Engineer: What is the target?

Analyst: A thioredoxin family protein from Gudongella, or possibly one domain of it.

Engineer: Where is the site?

Analyst: On a face where several loops meet neighbouring helices and a strand. Every structure and effect on binding here is a prediction from modelled interfaces, with nothing measured.

Engineer: Here is the target sequence: MEESRIFWIKDQTELDEFSARGRFILYFSSKGCNVCHSVFPKLIQLLKDHPIDIGRIDVDDSKKLAGQSLIFSIPTIIIFDEGREIHRESRFIDFLGLERLFSIMFQ

And the starting design, an 84-residue minibinder: MRRLSRRQAIAFIADIIETYFEAVSSRMPPSEKKEIARAIKRFRKTGNFRALFRVVERIEKAVDKDFREEDYNVDYIERLLRRR

Structure prediction before any mutation:
């Protein structure tokens, strides 16, 4: 995946602007989260050939966004289609399930 | 934009946690599966997120070698549920 498809989101204004895409992924993490650091490269690899942008949110820098998104643990992956949340997973990511979901989304 | 009522937020959080534990159920003893199911059921009725998280935390410590308390945002979620 090209780095040009990864965007940092810091507040509600930026999230609203990013959400205009209609189809996108949000990735909630923190700098100190080792699981988050190991999961993100796997997500990128899974999406390498798919035309979708990823919005990254640091839960320590953006506590209000994390709370409003009901993030209880990190990492959390939230997938949006047509402006609607269609799927989320936290902590123990089912990459096989995600692969199947993405194949359906991008068919 | 999330403009959920308290009951809707409770149901949403319960569904997320339930789905999460279904995904890791093969790694859990039967007693832990039953315990978390009961805790989620109680949370759906009471909205007491801290009580639910105590069970979640105990099970996570047993099954997740990378467990870190800092990776869980209990206080913020609890405050949001109290304000509704």

Each variant alters the best binder so far, the template. What does Ile13Val do?

Analyst: Binder Ile13 is in helix 1 and has no assignable partners, since the starting design has no reliable placement on the target. The variant ranks about level with the template, which stays. Trimming a methyl group leaves the placement just as uncertain.

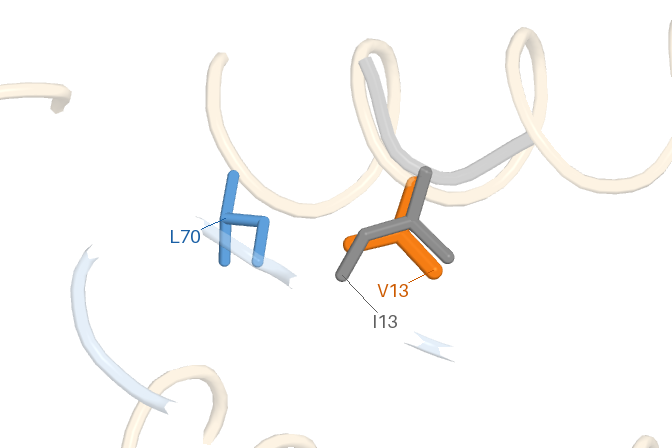
Ile13Val near target Leu70, with the old side chain gray, the new one orange and target residues blue. The close-ups each come from a single predicted structure, whose polar contacts are dashed; the description keeps to bonds found in a majority of the models.

Engineer: And Tyr72Glu?

Analyst: This binder loop tyrosine has no known partners either. The variant is a poorer predicted binder. An aromatic ring gives way to a negative charge, but without a dependable pose the cause stays open.

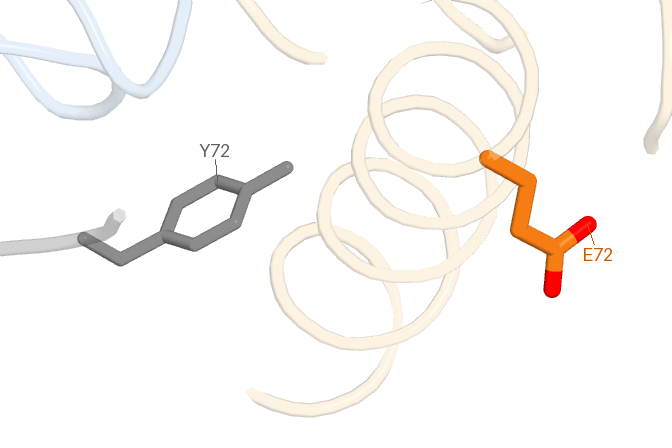
Tyr72Glu, with the old binder overlaid on the new pose and no target residue close enough to draw.

Engineer: What about Asp66Phe, in the same loop?

Analyst: The aspartate's contacts are likewise undefined. Predicted affinity decreases. The added hydrophobic surface does not settle the binder, and there are no contacts to explain the drop.

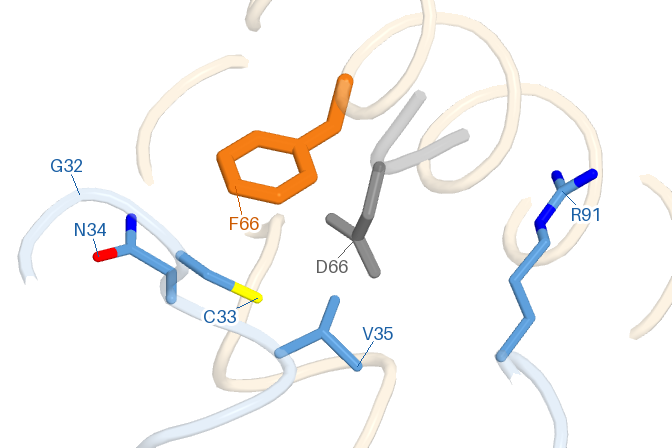
Asp66Phe beside target Gly32, Cys33, Asn34, Val35 and Arg91.

Engineer: Suppose two loop charges become aromatics, with Arg68Trp/Asp71Phe?

Analyst: Neither old residue has an established partner. The pair is predicted to impair binding. The pose remains unresolved, and the two effects cannot be separated.

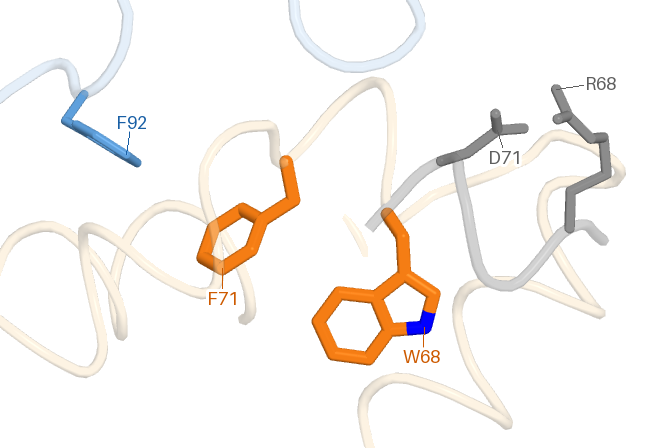
Arg68Trp/Asp71Phe near target Phe92, with the old binder overlaid on the new pose.

Engineer: How does Ile16Gln/Ile17Val fare?

Analyst: These isoleucines are neighbours in helix 1, again without defined contacts. The variant ranks higher and becomes the template. A credible pose emerges, with binder Gln16 against target Arg88 and binder Val17 against target Phe72. A polar amide plausibly suits the arginine, and a compact hydrophobe the ring, though neither swap can be credited alone.

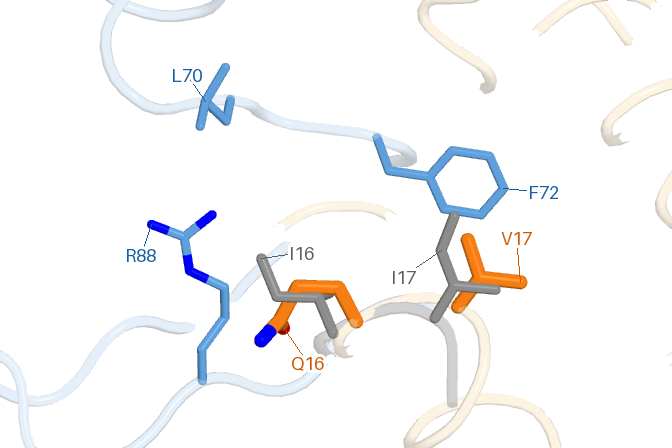
Ile16Gln/Ile17Val with target Leu70, Phe72 and Arg88.

Engineer: What happens with Arg27Lys/Asn73Asp?

Analyst: Binder Arg27, in helix 1, grazes target Phe92. Binder Asn73, in the loop, hydrogen-bonds to the backbone of target Ile71 and pairs backbones with target Phe72. Predicted affinity decreases, and the pose becomes uncertain again. Aspartate lacks asparagine's side-chain hydrogen-bond donor, which may matter beside a backbone carbonyl, but the lysine could contribute too.

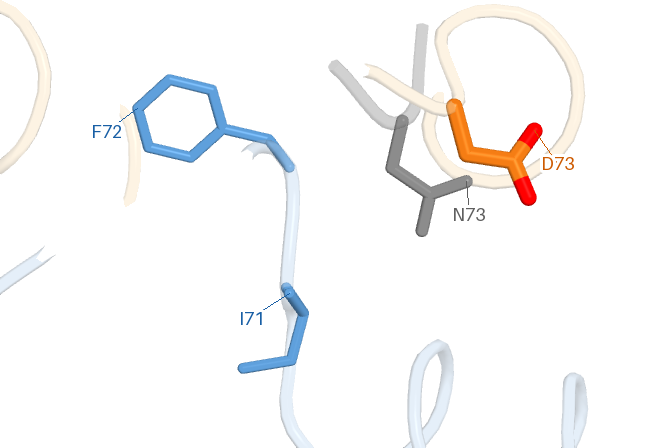
Asn73Asp beside target Ile71 and Phe72.

Engineer: And Tyr76Pro?

Analyst: Binder Tyr76, in helix 4, lies against target Gly67. The variant ranks lower and has no trustworthy pose. Proline removes the ring and the backbone NH, so lost packing and a disturbed helix are both plausible causes.

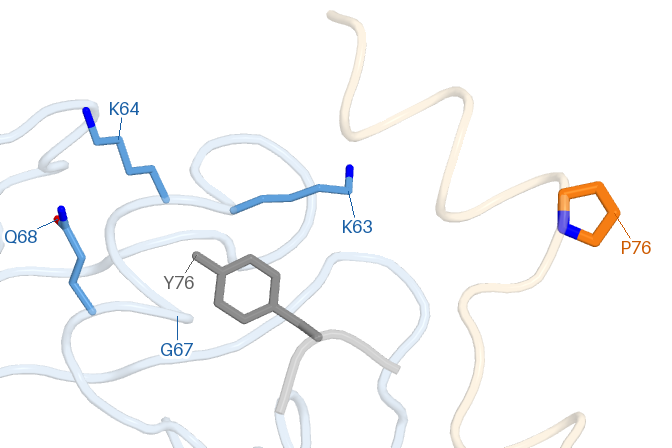
Tyr76Pro overlaid on the earlier pose, with target Lys63, Lys64, Gly67 and Gln68.

Engineer: What does Glu60Leu do?

Analyst: Binder Glu60, in helix 3, rests on target Phe92. The swap is predicted to improve binding and is carried forward. The leucine has no consistent target contact at this stage, but binder Phe53 now meets target Phe72, and binder Leu80 meets target Leu70. Removing a charge beside an aromatic ring may let the whole interface seat better.

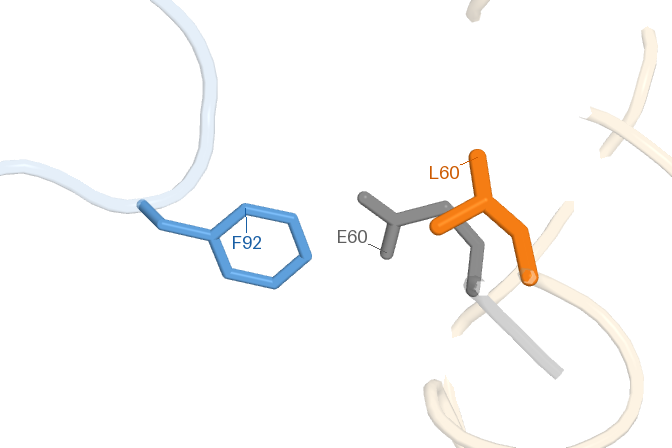
Glu60Leu near target Phe92.

Engineer: How about Asp66Gln/Tyr72Phe?

Analyst: Binder Asp66 touches target Val35 and hydrogen-bonds through its backbone to target Arg91. Binder Tyr72 lies against target Phe72 and Ser73 and also hydrogen-bonds to that arginine. This is a poorer predicted binder. Gln66 keeps the aspartate's contacts and the new ring still packs, but the tyrosine's hydrogen bond is gone, as is binder Phe53's contact with target Phe72. Losing either the hydroxyl or the negative charge near the arginine could be responsible.

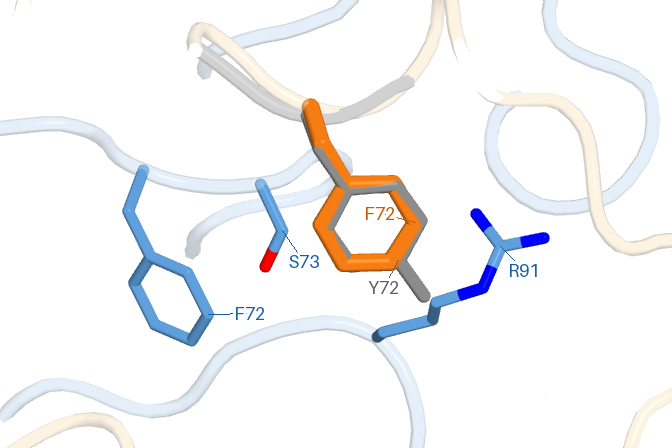
Binder Tyr72Phe with target Phe72, Ser73 and Arg91.

Engineer: And Phe12Lys/Tyr72Gly?

Analyst: Binder Phe12, in helix 1, covers target Leu70 and Arg88, while binder Tyr72 has the contacts just described. Predicted affinity decreases sharply, and no reliable pose survives. Two packing rings vanish together and a positive charge is introduced near the target's Arg88, any of which could hurt.

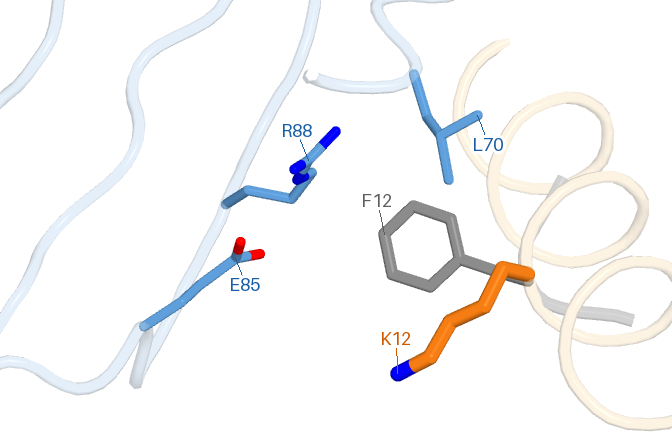
Phe12Lys overlaid on the earlier pose, with target Leu70, Glu85 and Arg88.

Engineer: What comes of Leu80Ser?

Analyst: Binder Leu80, in helix 4, sits against target Leu70. The variant is a better predicted binder and takes over as template. The serine hydrogen-bonds to the backbone of target Gly67, and binder Ile77 picks up the contact with Leu70. A small polar residue seems to fit this spot, while a neighbour supplies the hydrophobic cover.

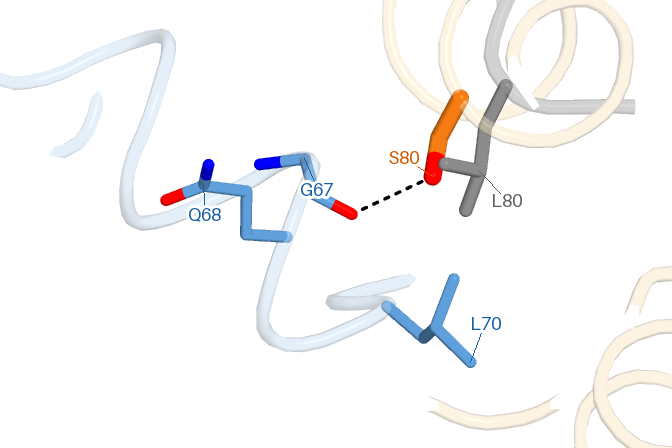
Leu80Ser with target Gly67, Gln68 and Leu70.

Engineer: What about Arg3Lys/Arg84Lys, at the binder's ends?

Analyst: Arg3 has no lasting target contact, and Arg84 only brushes target Gly67, Gln68 and Leu70. Predicted affinity is essentially unchanged, so the template stays. Neither lysine holds onto the target. Elsewhere, binder Ala9, Ile77 and Ser80 gain contacts with target Leu70, Ile71 and Gln68 respectively, while binder Phe49 leaves target Phe72 and binder Tyr72 loses its bond to target Arg91. Those shifts may cancel out.

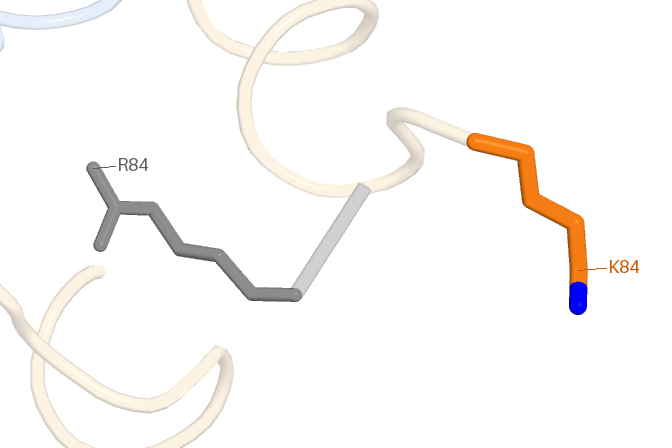
Arg84Lys, with the old binder overlaid on the new pose and no target residue close enough to draw.

Engineer: And Ala23Lys/Asn73Gln?

Analyst: Binder Ala23, in helix 1, just reaches target Phe92, and binder Asn73 bonds to the backbone at target Ile71 and Phe72. The pair ranks higher and both swaps are kept. Lys23 lies along target Glu89 and Phe92, forming a salt bridge with the former and a hydrogen bond to the latter's backbone. Gln73 gives up the bond to Ile71 but keeps the backbone pairing, and nestles against target Val59, Ile71 and Phe72. Binder Ile77 and Ser80 also gain packing on target Ile71 and Gly67. Extra reach probably helps, though each swap's share is unknown.

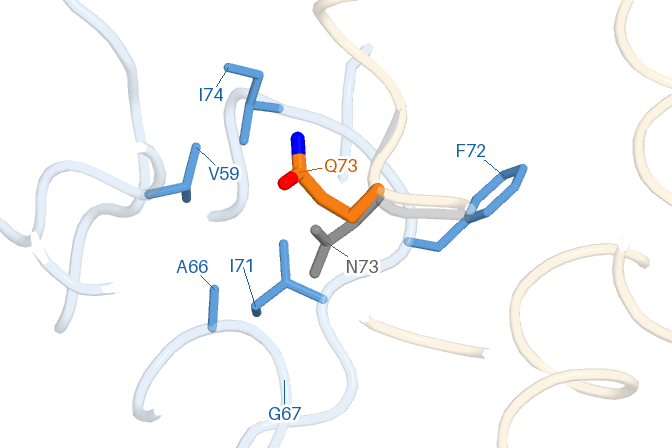
Asn73Gln with target Val59, Ala66, Gly67, Ile71, Phe72 and Ile74.

Engineer: What does Tyr76Pro do on this template?

Analyst: Here the binder's tyrosine leans on target Lys63. The variant is a much poorer predicted binder, with no dependable placement. The improvements elsewhere apparently cannot offset losing the ring or straining helix 4.

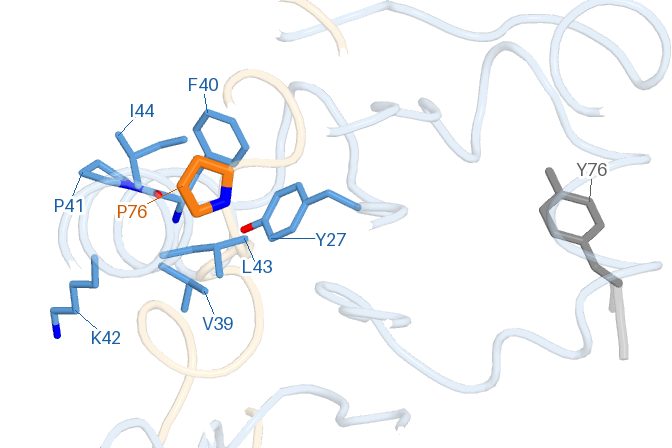
Tyr76Pro overlaid on the earlier pose, with target Tyr27 and Val39 through Ile44.

Engineer: And Met1Pro?

Analyst: The binder's first residue makes only glancing contact with target Gln12 and Asp16. Predicted affinity increases, and this becomes the template. Pro1 rests on target Ser69 and Leu70, while binder Arg2 packs against target Gln68 and pairs backbones with it. At a chain end, proline has no helix to break, and its rigidity may help position the tail.

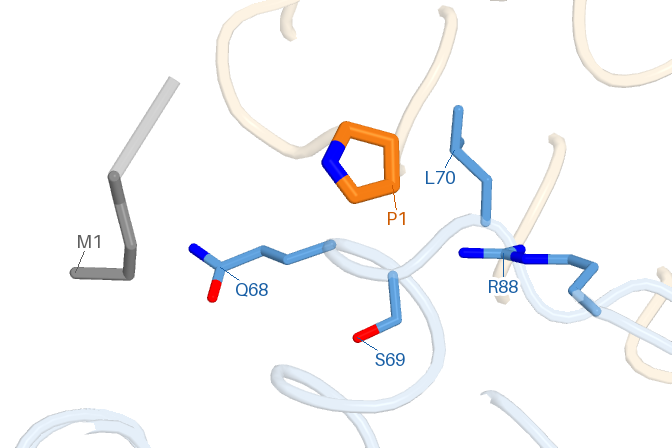
Met1Pro with target Gln68, Ser69, Leu70 and Arg88, the old binder overlaid on the new pose.

Engineer: What about Asp71Lys?

Analyst: Binder Asp71 fits against target Cys33, Ile74 and Arg91, pairing backbones with Ile74 and forming a salt bridge with Arg91. The swap is predicted to impair binding severely. The lysine finds no stable partner, probably because the arginine now repels it. Binder Arg2 lets go of target Gln68, and binder Tyr72 leaves target Phe72. New hydrogen bonds, from binder Tyr20 to target Ser73 and binder Tyr72 to target Asp60, do not compensate.

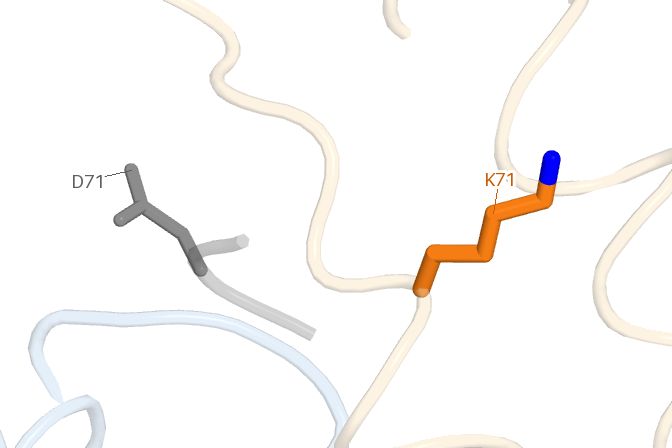
Asp71Lys, with the old binder overlaid on the new pose and no target residue close enough to draw.

Engineer: How does Arg38Ala/Tyr76Pro fare?

Analyst: Binder Arg38, in helix 2, has no regular target contact, and binder Tyr76 still meets target Lys63. The variant ranks far lower, and its placement is uncertain. The proline alone already does such damage, so this says little about the alanine.

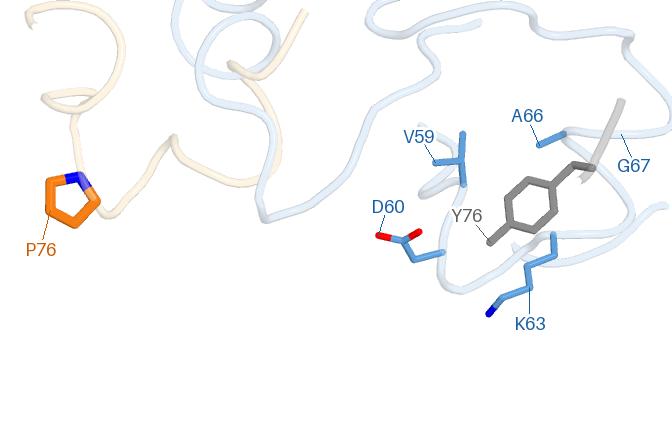
Tyr76Pro overlaid on the earlier pose, with target Val59, Asp60, Lys63, Ala66 and Gly67.

Engineer: And Leu4Met/Tyr76Pro?

Analyst: Binder Leu4, in the opening loop, skims target Leu70, with binder Tyr76 against target Lys63 as before. Predicted affinity decreases steeply. The binder adopts a different pose, where Met4 makes backbone hydrogen bonds with target Ser4 and Ile6 and packs against Ile6 and Trp8. Pro76 scarcely reaches target Asp60. The proline is again the likely cause, and the methionine's contacts reflect a relocated binder.

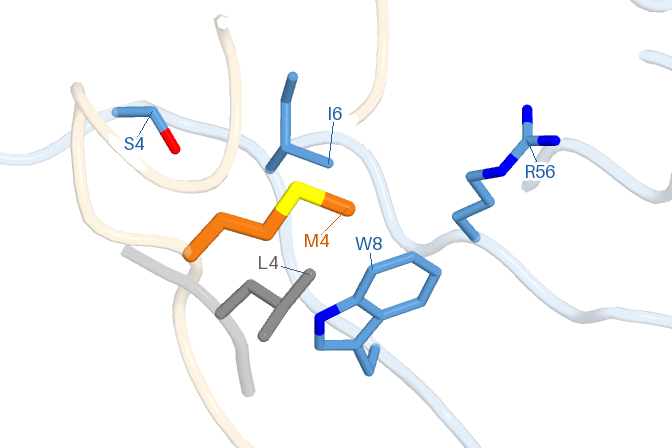
Leu4Met with target Ser4, Ile6, Trp8 and Arg56, the old binder overlaid on the new pose.

Engineer: Which design comes out best overall?

Analyst: The one carrying Met1Pro/Ile16Gln/Ile17Val/Ala23Lys/Glu60Leu/Asn73Gln/Leu80Ser. It is a far better predicted binder than the start, with a confidently modelled interface.

Its sequence is: PRRLSRRQAIAFIADQVETYFEKVSSRMPPSEKKEIARAIKRFRKTGNFRALFRVVERILKAVDKDFREEDYQVDYIERSLRRR

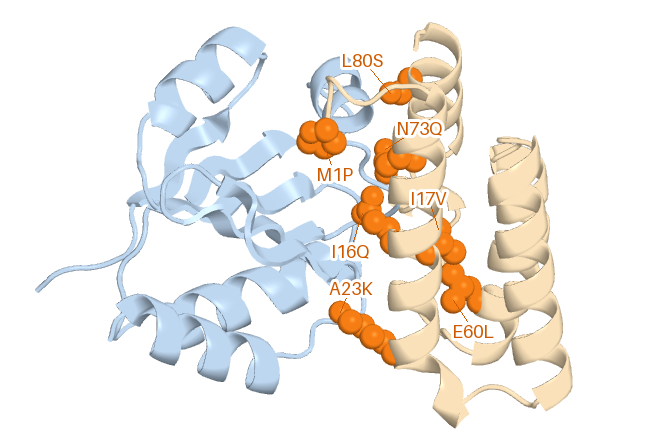
The final complex, with the target pale blue, the binder pale orange and side chains that differ from the start as orange spheres.

Engineer: So what does this target want from a binder?

Analyst: The predictions favor nonpolar cover for three target residues. Leu70 is met by binder Pro1, Ala9, Phe12, Ile13 and Ile77; Phe72 by binder Val17, Tyr20, Phe49 and Tyr72; and Phe92 by binder Tyr20, Val24 and, in the final model, Leu60.

Around these, they favor matched polar groups. Target Arg91 takes salt bridges from binder Asp64 and Asp71 and a hydrogen bond from binder Tyr72. Target Glu89 pairs with binder Lys23, and target Arg88 with the neutral binder Gln16. Exposed target backbone matters too: Gln68, Phe72 and Ile74 pair with the binder's backbone at positions 2, 73 and 71, and Gly67 suits a small hydroxyl at binder position 80.

They disfavor proline in place of binder Tyr76, a positive charge at position 71, and aromatics replacing the loop's charged residues, though that evidence comes from designs without a settled pose. Stripping the rings from binder Phe12 and Tyr72 together also looks costly, as does pairing Asn73Asp with Arg27Lys.